Student: The target is a PH (Pleckstrin Homology) domain-containing protein from Brevibacillus: MGRSVHFGKTDFTLRLTGLHTFLALKSTITLPYQSIKHVEVGSFVPPKWMLRMPGTSLSPLNIYEGSFQYKNEWYFLSFTQTDSLLILEVEGHVKYQHVIVQLENPTEVAATLRKYVRQQKAP

The starting nanobody, numbered sequentially rather than by an antibody scheme, is: EVQLVESGGGLVQPGGSLRLSCAASGRTSSLLVMAWFRQAPGQEREFVAGIVLGNGGTLYADSVRGRFTNSRDNSKNTLYLQMNSLRAEDTAVYYCAAKKKPDGVVDLAAEKFDYWGQGTLVTVSS

Predicted starting complex, target first:
Amino acid sequence: MGRSVHFGKTDFTLRLTGLHTFLALKSTITLPYQSIKHVEVGSFVPPKWMLRMPGTSLSPLNIYEGSFQYKNEWYFLSFTQTDSLLILEVEGHVKYQHVIVQLENPTEVAATLRKYVRQQKAP
Amino acid sequence: EVQLVESGGGLVQPGGSLRLSCAASGRTSSLLVMAWFRQAPGQEREFVAGIVLGNGGTLYADSVRGRFTNSRDNSKNTLYLQMNSLRAEDTAVYYCAAKKKPDGVVDLAAEKFDYWGQGTLVTVSS
């Protein structure tokens, strides 16, 4: 798959490769652990009238890649199916308040990420 | 049916300012987004700025963020683009566009817009 994650000392990195990079107009998203307010594995259906920024001509294929805006909040979306998604709520990122991504092992990634987030916040 | 008419284009020096207007008429209640696009010779149309008519939320291309401001006059169905700190690369025909309310996600690609104005020329040159 063209989506991978990296757990650094102080931050979580989502890396996109190949076509995903082209569709999203991004190769990486880096989130300090302290910026991550909520980690969930669940479903997300883009709401009616969520705005997709111009980027590619592949929008008719139910491919959600790139920057979206809804109710004045910015979403980074990277998925083609709406179930079993890693859902991150973020505070203090330069652009995004939400990062929602399809991964092969979302439950394992979420558990690991929660562990790192707790460790960074503990004295 | 919606008609869009742009005005306010002209010749301006680098670093200068212009304000574009787009007057919308007809069945404007069906619209969700109004936006500005621009096209330089030999280039594809490029999204510049947009405004969501229901909540007033604004969006900008990275190339114009901080320099251009989108706004709307509630009483006149008129969209404005205030362009400050203009550069030579801002030279283009600027188009007003409008998009009807879709069932679902709103795609802001140029080919997805339903109504277009005639364009107004902005030239940034010494």

Tutor: All structures and binding changes here are computed predictions, with nothing measured in the lab.

Student: How would L59Q change the binder's engagement with the target?

Tutor: It greatly weakens predicted engagement. Leu59, in the binder's CDR2, nestles against target Leu51, Met53, Gln69 and Trp74. With glutamine, no reliable complex emerges. A polar amide probably suits this largely greasy patch poorly. The starting design stays as our reference.

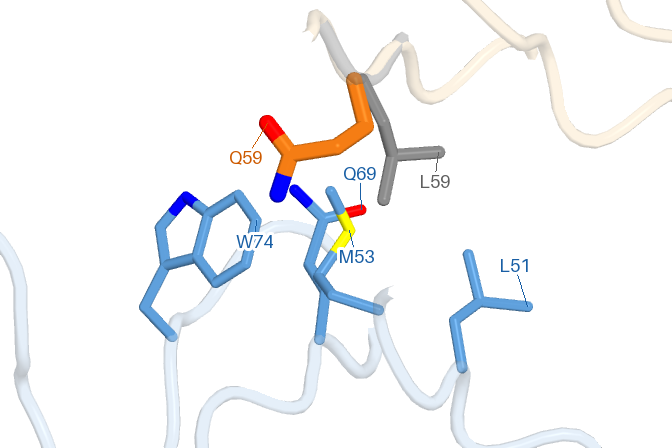
L59Q is laid onto the reference pose near target Leu51, Met53, Gln69 and Trp74, with the old side chain gray, the new one orange and target residues blue. The close-ups each come from a single predicted structure, whose polar contacts are dashed; a bond that most other predictions lack is treated as absent in the text.

Student: Does L108F make it bind better?

Tutor: Yes, predicted binding goes up sharply. In CDR3, Leu108 touches target Pro54 and forms a backbone hydrogen bond with target Arg52. Phenylalanine gives up that bond but reaches both Leu51 and Pro54, while binder Val52 eases away from Leu51. The larger ring may cover this hydrophobic surface better. The L108F design becomes the reference.

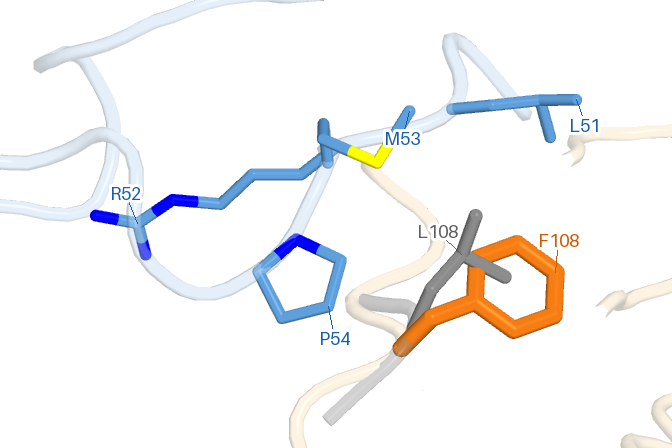
L108F is shown with target Leu51, Arg52, Met53 and Pro54.

Student: Does P102R lose or gain affinity relative to that reference?

Tutor: It loses a great deal of predicted affinity. Pro102 in CDR3 only grazes target Trp49, so its contacts don't explain why the arginine variant has no dependable placement. Perhaps the loop tolerates a long, charged side chain poorly here.

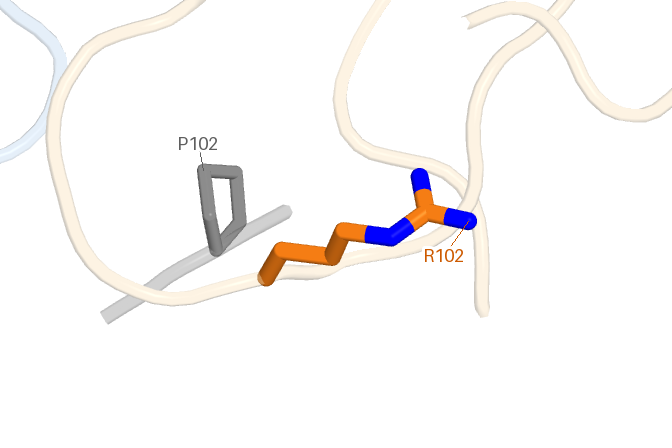
P102R is shown with no target residue close enough to be drawn.

Student: Say we engineer L59P into the binder. Gain, loss, or no real change?

Tutor: A large predicted loss. Proline keeps leucine's contacts with target Leu51 and Met53 but no longer reaches Gln69 or Trp74. That suggests the reach matters, though proline could also strain the backbone.

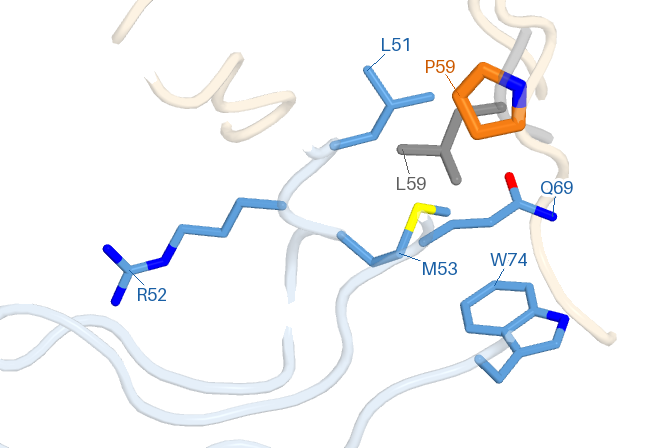
L59P is shown with target Leu51, Arg52, Met53, Gln69 and Trp74.

Student: If we introduce G57Y, L59Y, K101V and V106W, should the binder improve?

Tutor: No, expect a steep decline. In the reference, binder Gly57 skims target Leu51, Leu59 fills its patch, and Lys101 leans on target Trp49. Binder Val106 lies against target Trp49 and Leu51, with its backbone bonded to Met50 and Arg52. The variant cannot be placed with confidence. The added rings may crowd this close fit, but no swap can be blamed individually.

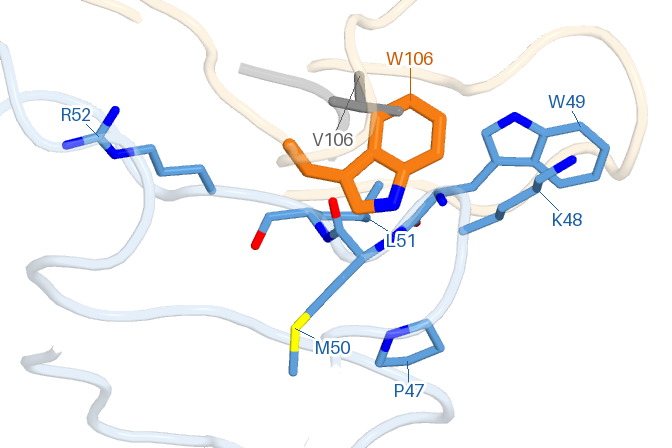
V106W is laid onto the reference pose beside target Pro47, Lys48, Trp49, Met50, Leu51 and Arg52.

Student: Would you expect G57S to help it engage the target?

Tutor: No, predicted engagement seems about the same. Serine at this CDR2 position brushes target Leu51, just as glycine does. A small side chain appears to fit without adding anything, and the reference is unchanged.

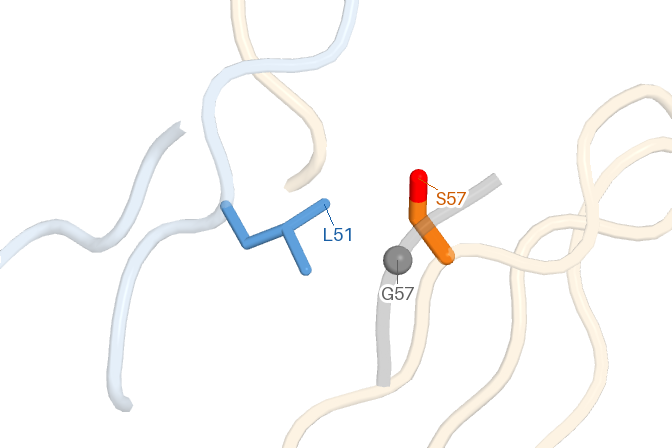
G57S is shown with target Leu51.

Student: How would V52N, P102V, F108L and E111K together change engagement?

Tutor: They weaken it in the prediction. Binder Asn52 rests more firmly on target Leu51 than valine does, and Val102 makes a backbone hydrogen bond to target Trp49. Binder Leu108 keeps the ring's partners and restores the backbone bond with target Arg52, while binder Thr58 gains one to target Gln69. Position 111 has no lasting contact with either charge. These added contacts don't explain the decline, and the swaps are dropped.

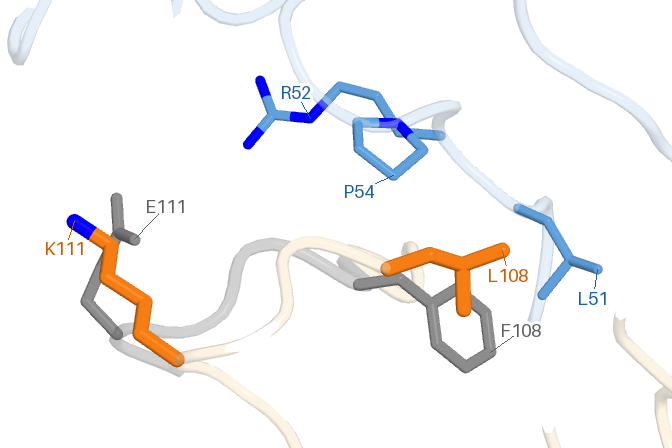
F108L and E111K are shown with target Leu51, Arg52 and Pro54.

Student: Do K101R, G104A, V105A and F108Y make it bind better?

Tutor: No, it is predicted to bind far worse, with no trustworthy pose. All four alter CDR3 contacts: Lys101 rests on target Trp49, Gly104 bonds with that residue's backbone, Val105 meets target Met50 and Phe68, and Phe108 covers target Leu51 and Pro54. Restricting the glycine or trimming the valine could loosen the loop's hold, but this round doesn't separate the causes.

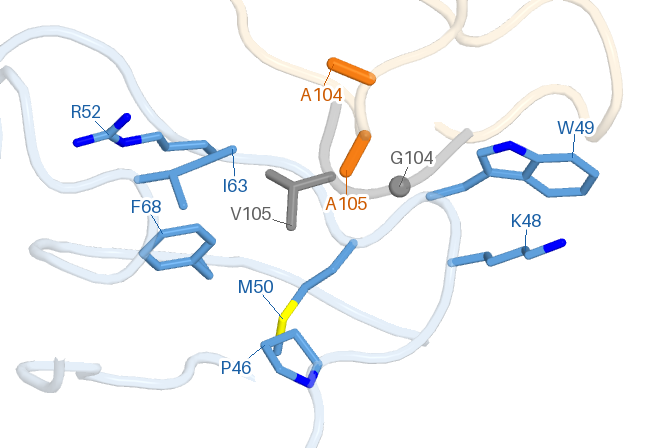
V105A and G104A are laid onto the reference pose near target residues including Trp49, Met50, Arg52 and Phe68.

Student: Does a variant with L59I, P102V, D103T and G104F lose or gain affinity?

Tutor: It loses heavily in predicted affinity and finds no convincing placement. Binder Pro102 and Asp103 have only glancing contact with target Trp49 and Lys48, respectively. That makes the other swaps likelier suspects, though neither is isolated. Isoleucine branches closer to the backbone than Leu59, and phenylalanine may disfavor the shape that lets Gly104 bond with the target strand.

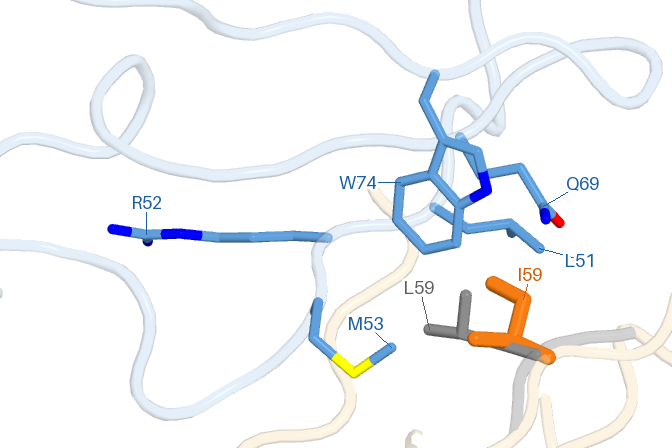
L59I is laid onto the reference pose near target Leu51, Arg52, Met53, Gln69 and Trp74.

Student: Say we make K112Y. Gain, loss, or no real change?

Tutor: A predicted loss. Lys112 in CDR3 has no steady partner on the target, and tyrosine only brushes target Ser59 and Pro60. Such faint contact doesn't account for the result.

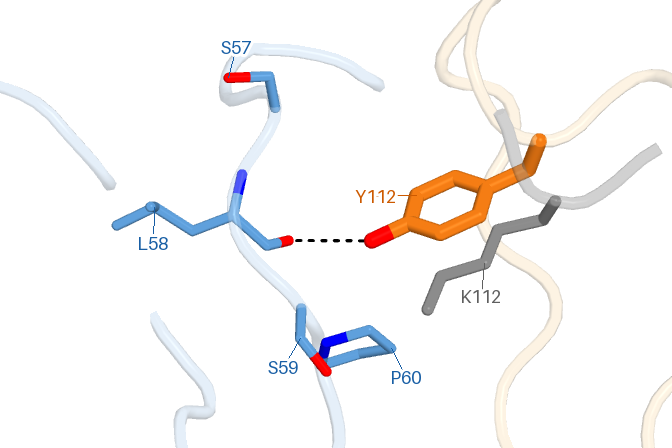
K112Y is shown with target Ser57, Leu58, Ser59 and Pro60.

Student: With T58Y, K101L, G104Q and D107R, should we expect improvement?

Tutor: No, expect a large decline. Binder Asp107 forms a salt bridge with target Arg52, so arginine would set like charges together. The round also changes binder Lys101 and Gly104, both on target Trp49, and Thr58, which lightly meets target Leu51 and Gln69. Repulsion is a plausible contributor, but the swaps come together and the variant's pose is uncertain.

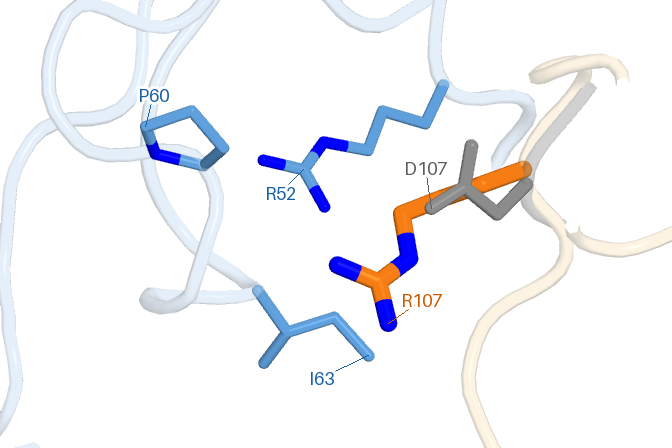
D107R is laid onto the reference pose near target Arg52, Pro60 and Ile63.

Student: Would you expect T58I, G104L, F108P and A109G to help?

Tutor: No, they are expected to hinder engagement badly, and no clear binding pose emerges. Binder Thr58 has only light contacts, as does Ala109 beside target Pro54. Proline at 108 removes the aromatic cover over target Leu51 and Pro54, and leucine at 104 replaces the glycine bonded to target Trp49. Together they may reshape CDR3.

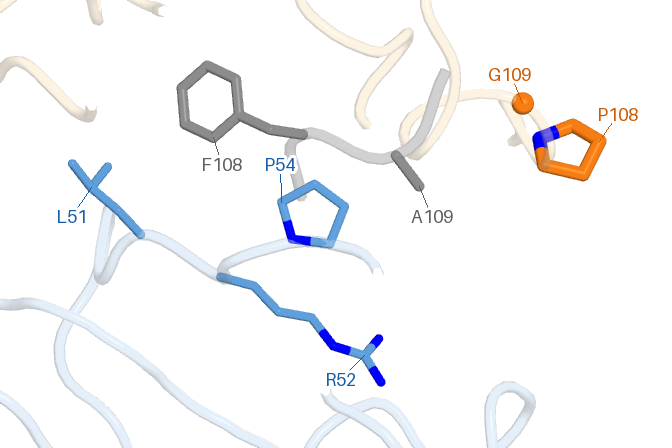
F108P and A109G are laid onto the reference pose near target Leu51, Arg52 and Pro54.

Student: How would G54E, G57S, P102T and F108L change engagement?

Tutor: They strengthen predicted engagement, and this design becomes the reference. In CDR2, Glu54 lies against target Trp49, where glycine has no steady contact. Binder Ser57 shifts from target Leu51 to skim Gln69, Lys71 and Asn72, and its neighbor Thr58 gains backbone hydrogen bonds to Gln69 and Asn72.

In CDR3, Thr102 grazes target Trp49 as proline does, and Asp103 settles against target Lys48. Binder Leu108 holds target Leu51 and Pro54 and regains the backbone bond with Arg52. Binder Gly104 trades its bond with target Trp49 for bonds with Lys48 and Met50. Meanwhile, binder Phe47 loses target Pro54, and Leu59 loses target Met53.

The interface seems to reseat as a whole. G57S alone is neutral and F108L undoes an earlier gain, so no single swap earns the credit.

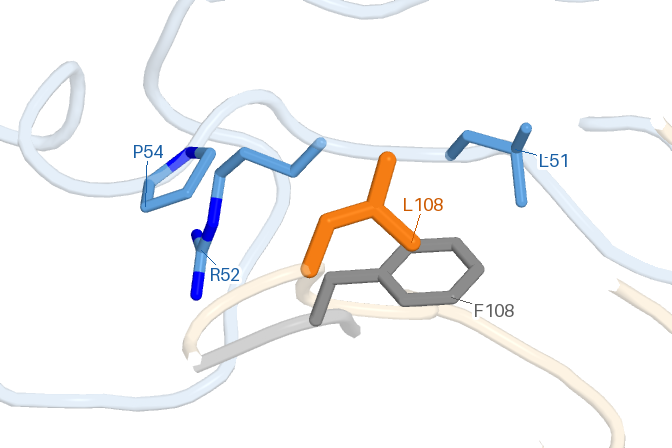
F108L is shown with target Leu51, Arg52 and Pro54.

Student: Do L32V, E54Y, S57G and D103E make this reference bind better?

Tutor: No, predicted binding is far worse. Binder positions 32, in CDR1, and 54 still touch target Trp49, but Gly57 and Glu103 have no stable contacts. Binder Thr58 loses its bonds to target Gln69 and Asn72, and Val52 leaves target Trp49. Older contacts return, including binder Phe47 on target Pro54 and the bond from binder Gly104 to target Trp49. The combination appears to undo the reseating.

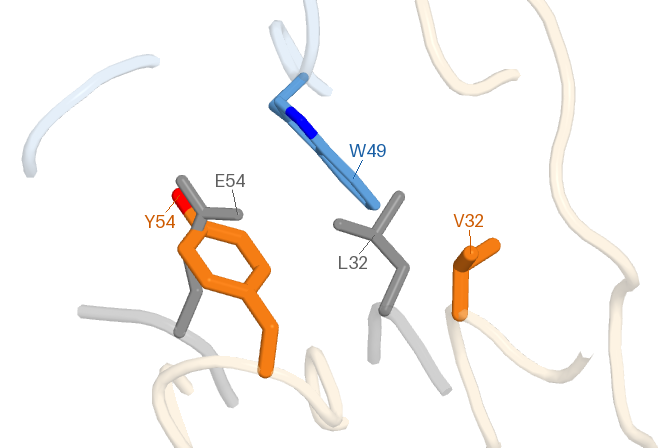
L32V and E54Y are shown with target Trp49.

Student: Is affinity lost or gained with V52L, T58I, L59Y and L108F?

Tutor: Predicted affinity falls a long way, leaving no reliable pose. In the reference, binder Val52, Leu59 and Leu108 all converge on target Leu51, while Thr58 bonds to target Gln69 and Asn72. Enlarging several side chains around one leucine may overfill the space. L108F helps the starting design, but that doesn't guarantee a benefit in other company.

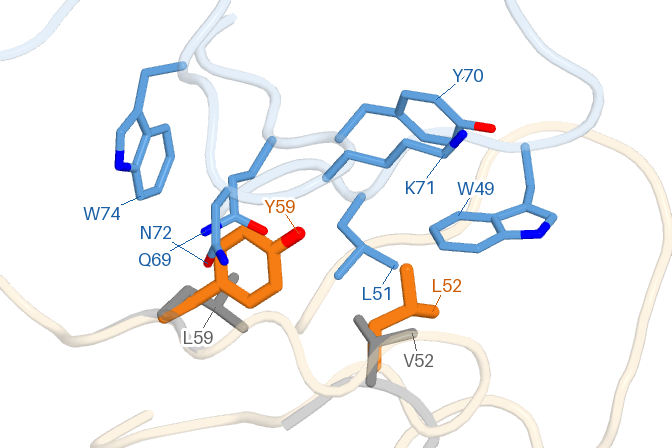
L59Y and V52L are laid onto the reference pose near target residues including Trp49, Leu51, Gln69 and Trp74.

Student: Say we introduce S57T, G104A, V105A and V106I. Gain, loss, or no real change?

Tutor: A large predicted loss, with the placement unresolved. Binder Ser57 has only light contacts, but Gly104 and Val106 pair their backbones with target Lys48, Met50 and Arg52. Between them, Val105 sits among target Arg52, Asn62, Ile63, Tyr64 and Phe68. Alanine may underfill that pocket while bulkier neighbors disturb the pairing, though the effects can't be separated.

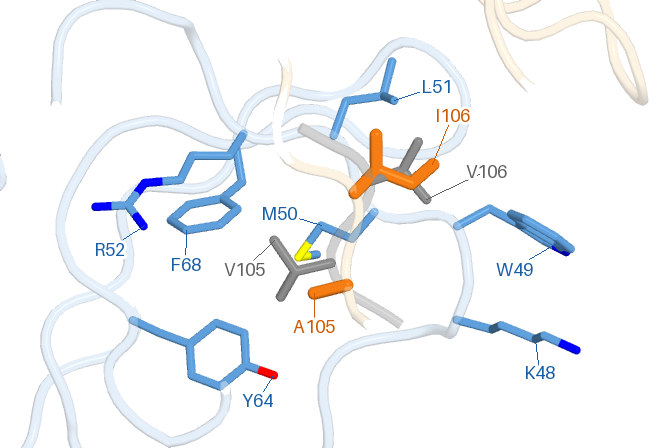
V106I and V105A are shown with target residues including Met50, Leu51, Arg52, Tyr64 and Phe68.

Student: Which design comes out best overall?

Tutor: The one carrying G54E, G57S and P102T, with position 108 back to leucine. It has a confidently modelled interface and is predicted to bind far better than the start: EVQLVESGGGLVQPGGSLRLSCAASGRTSSLLVMAWFRQAPGQEREFVAGIVLENGSTLYADSVRGRFTNSRDNSKNTLYLQMNSLRAEDTAVYYCAAKKKTDGVVDLAAEKFDYWGQGTLVTVSS

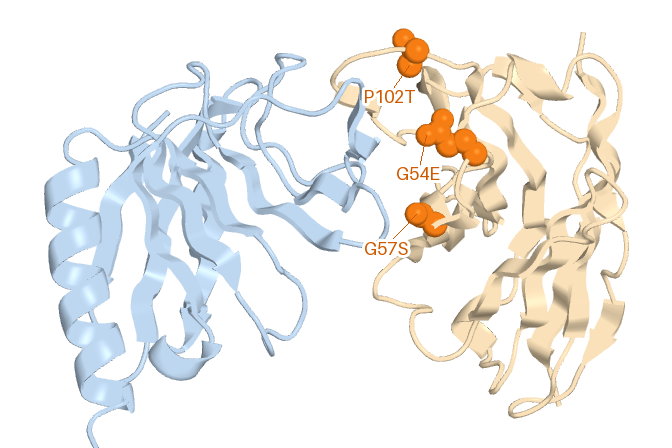
The whole final complex shows the target in pale blue, the binder in pale orange, and side chains that differ from the start as orange spheres.

Student: What does this target want from a binder?

Tutor: The predictions favor a CDR3 that pairs its backbone with the target from Lys48 to Arg52. That means flexible Gly104, compact hydrophobic Val105 and Val106, and acidic Asp107 opposite target Arg52, although these preferences rest on contacts and combined swaps. Binder position 108 suits a hydrophobic side chain over target Leu51 and Pro54, either leucine or phenylalanine depending on its surroundings.

In CDR2, they favor Leu59 against target Leu51, Gln69 and Trp74, and the Thr58 backbone bonded to target Gln69 and Asn72. Binder Leu32, Val52 and Glu54 gather around target Trp49, with Glu54, Ser57 and Thr102 supported only as a set.

They disfavor glutamine or proline at binder position 59, arginine at 102 and tyrosine at 112. Combinations that replace Gly104, shrink Val105, reverse the charge at 107 or pile bulk around target Leu51 are also predicted to fare poorly.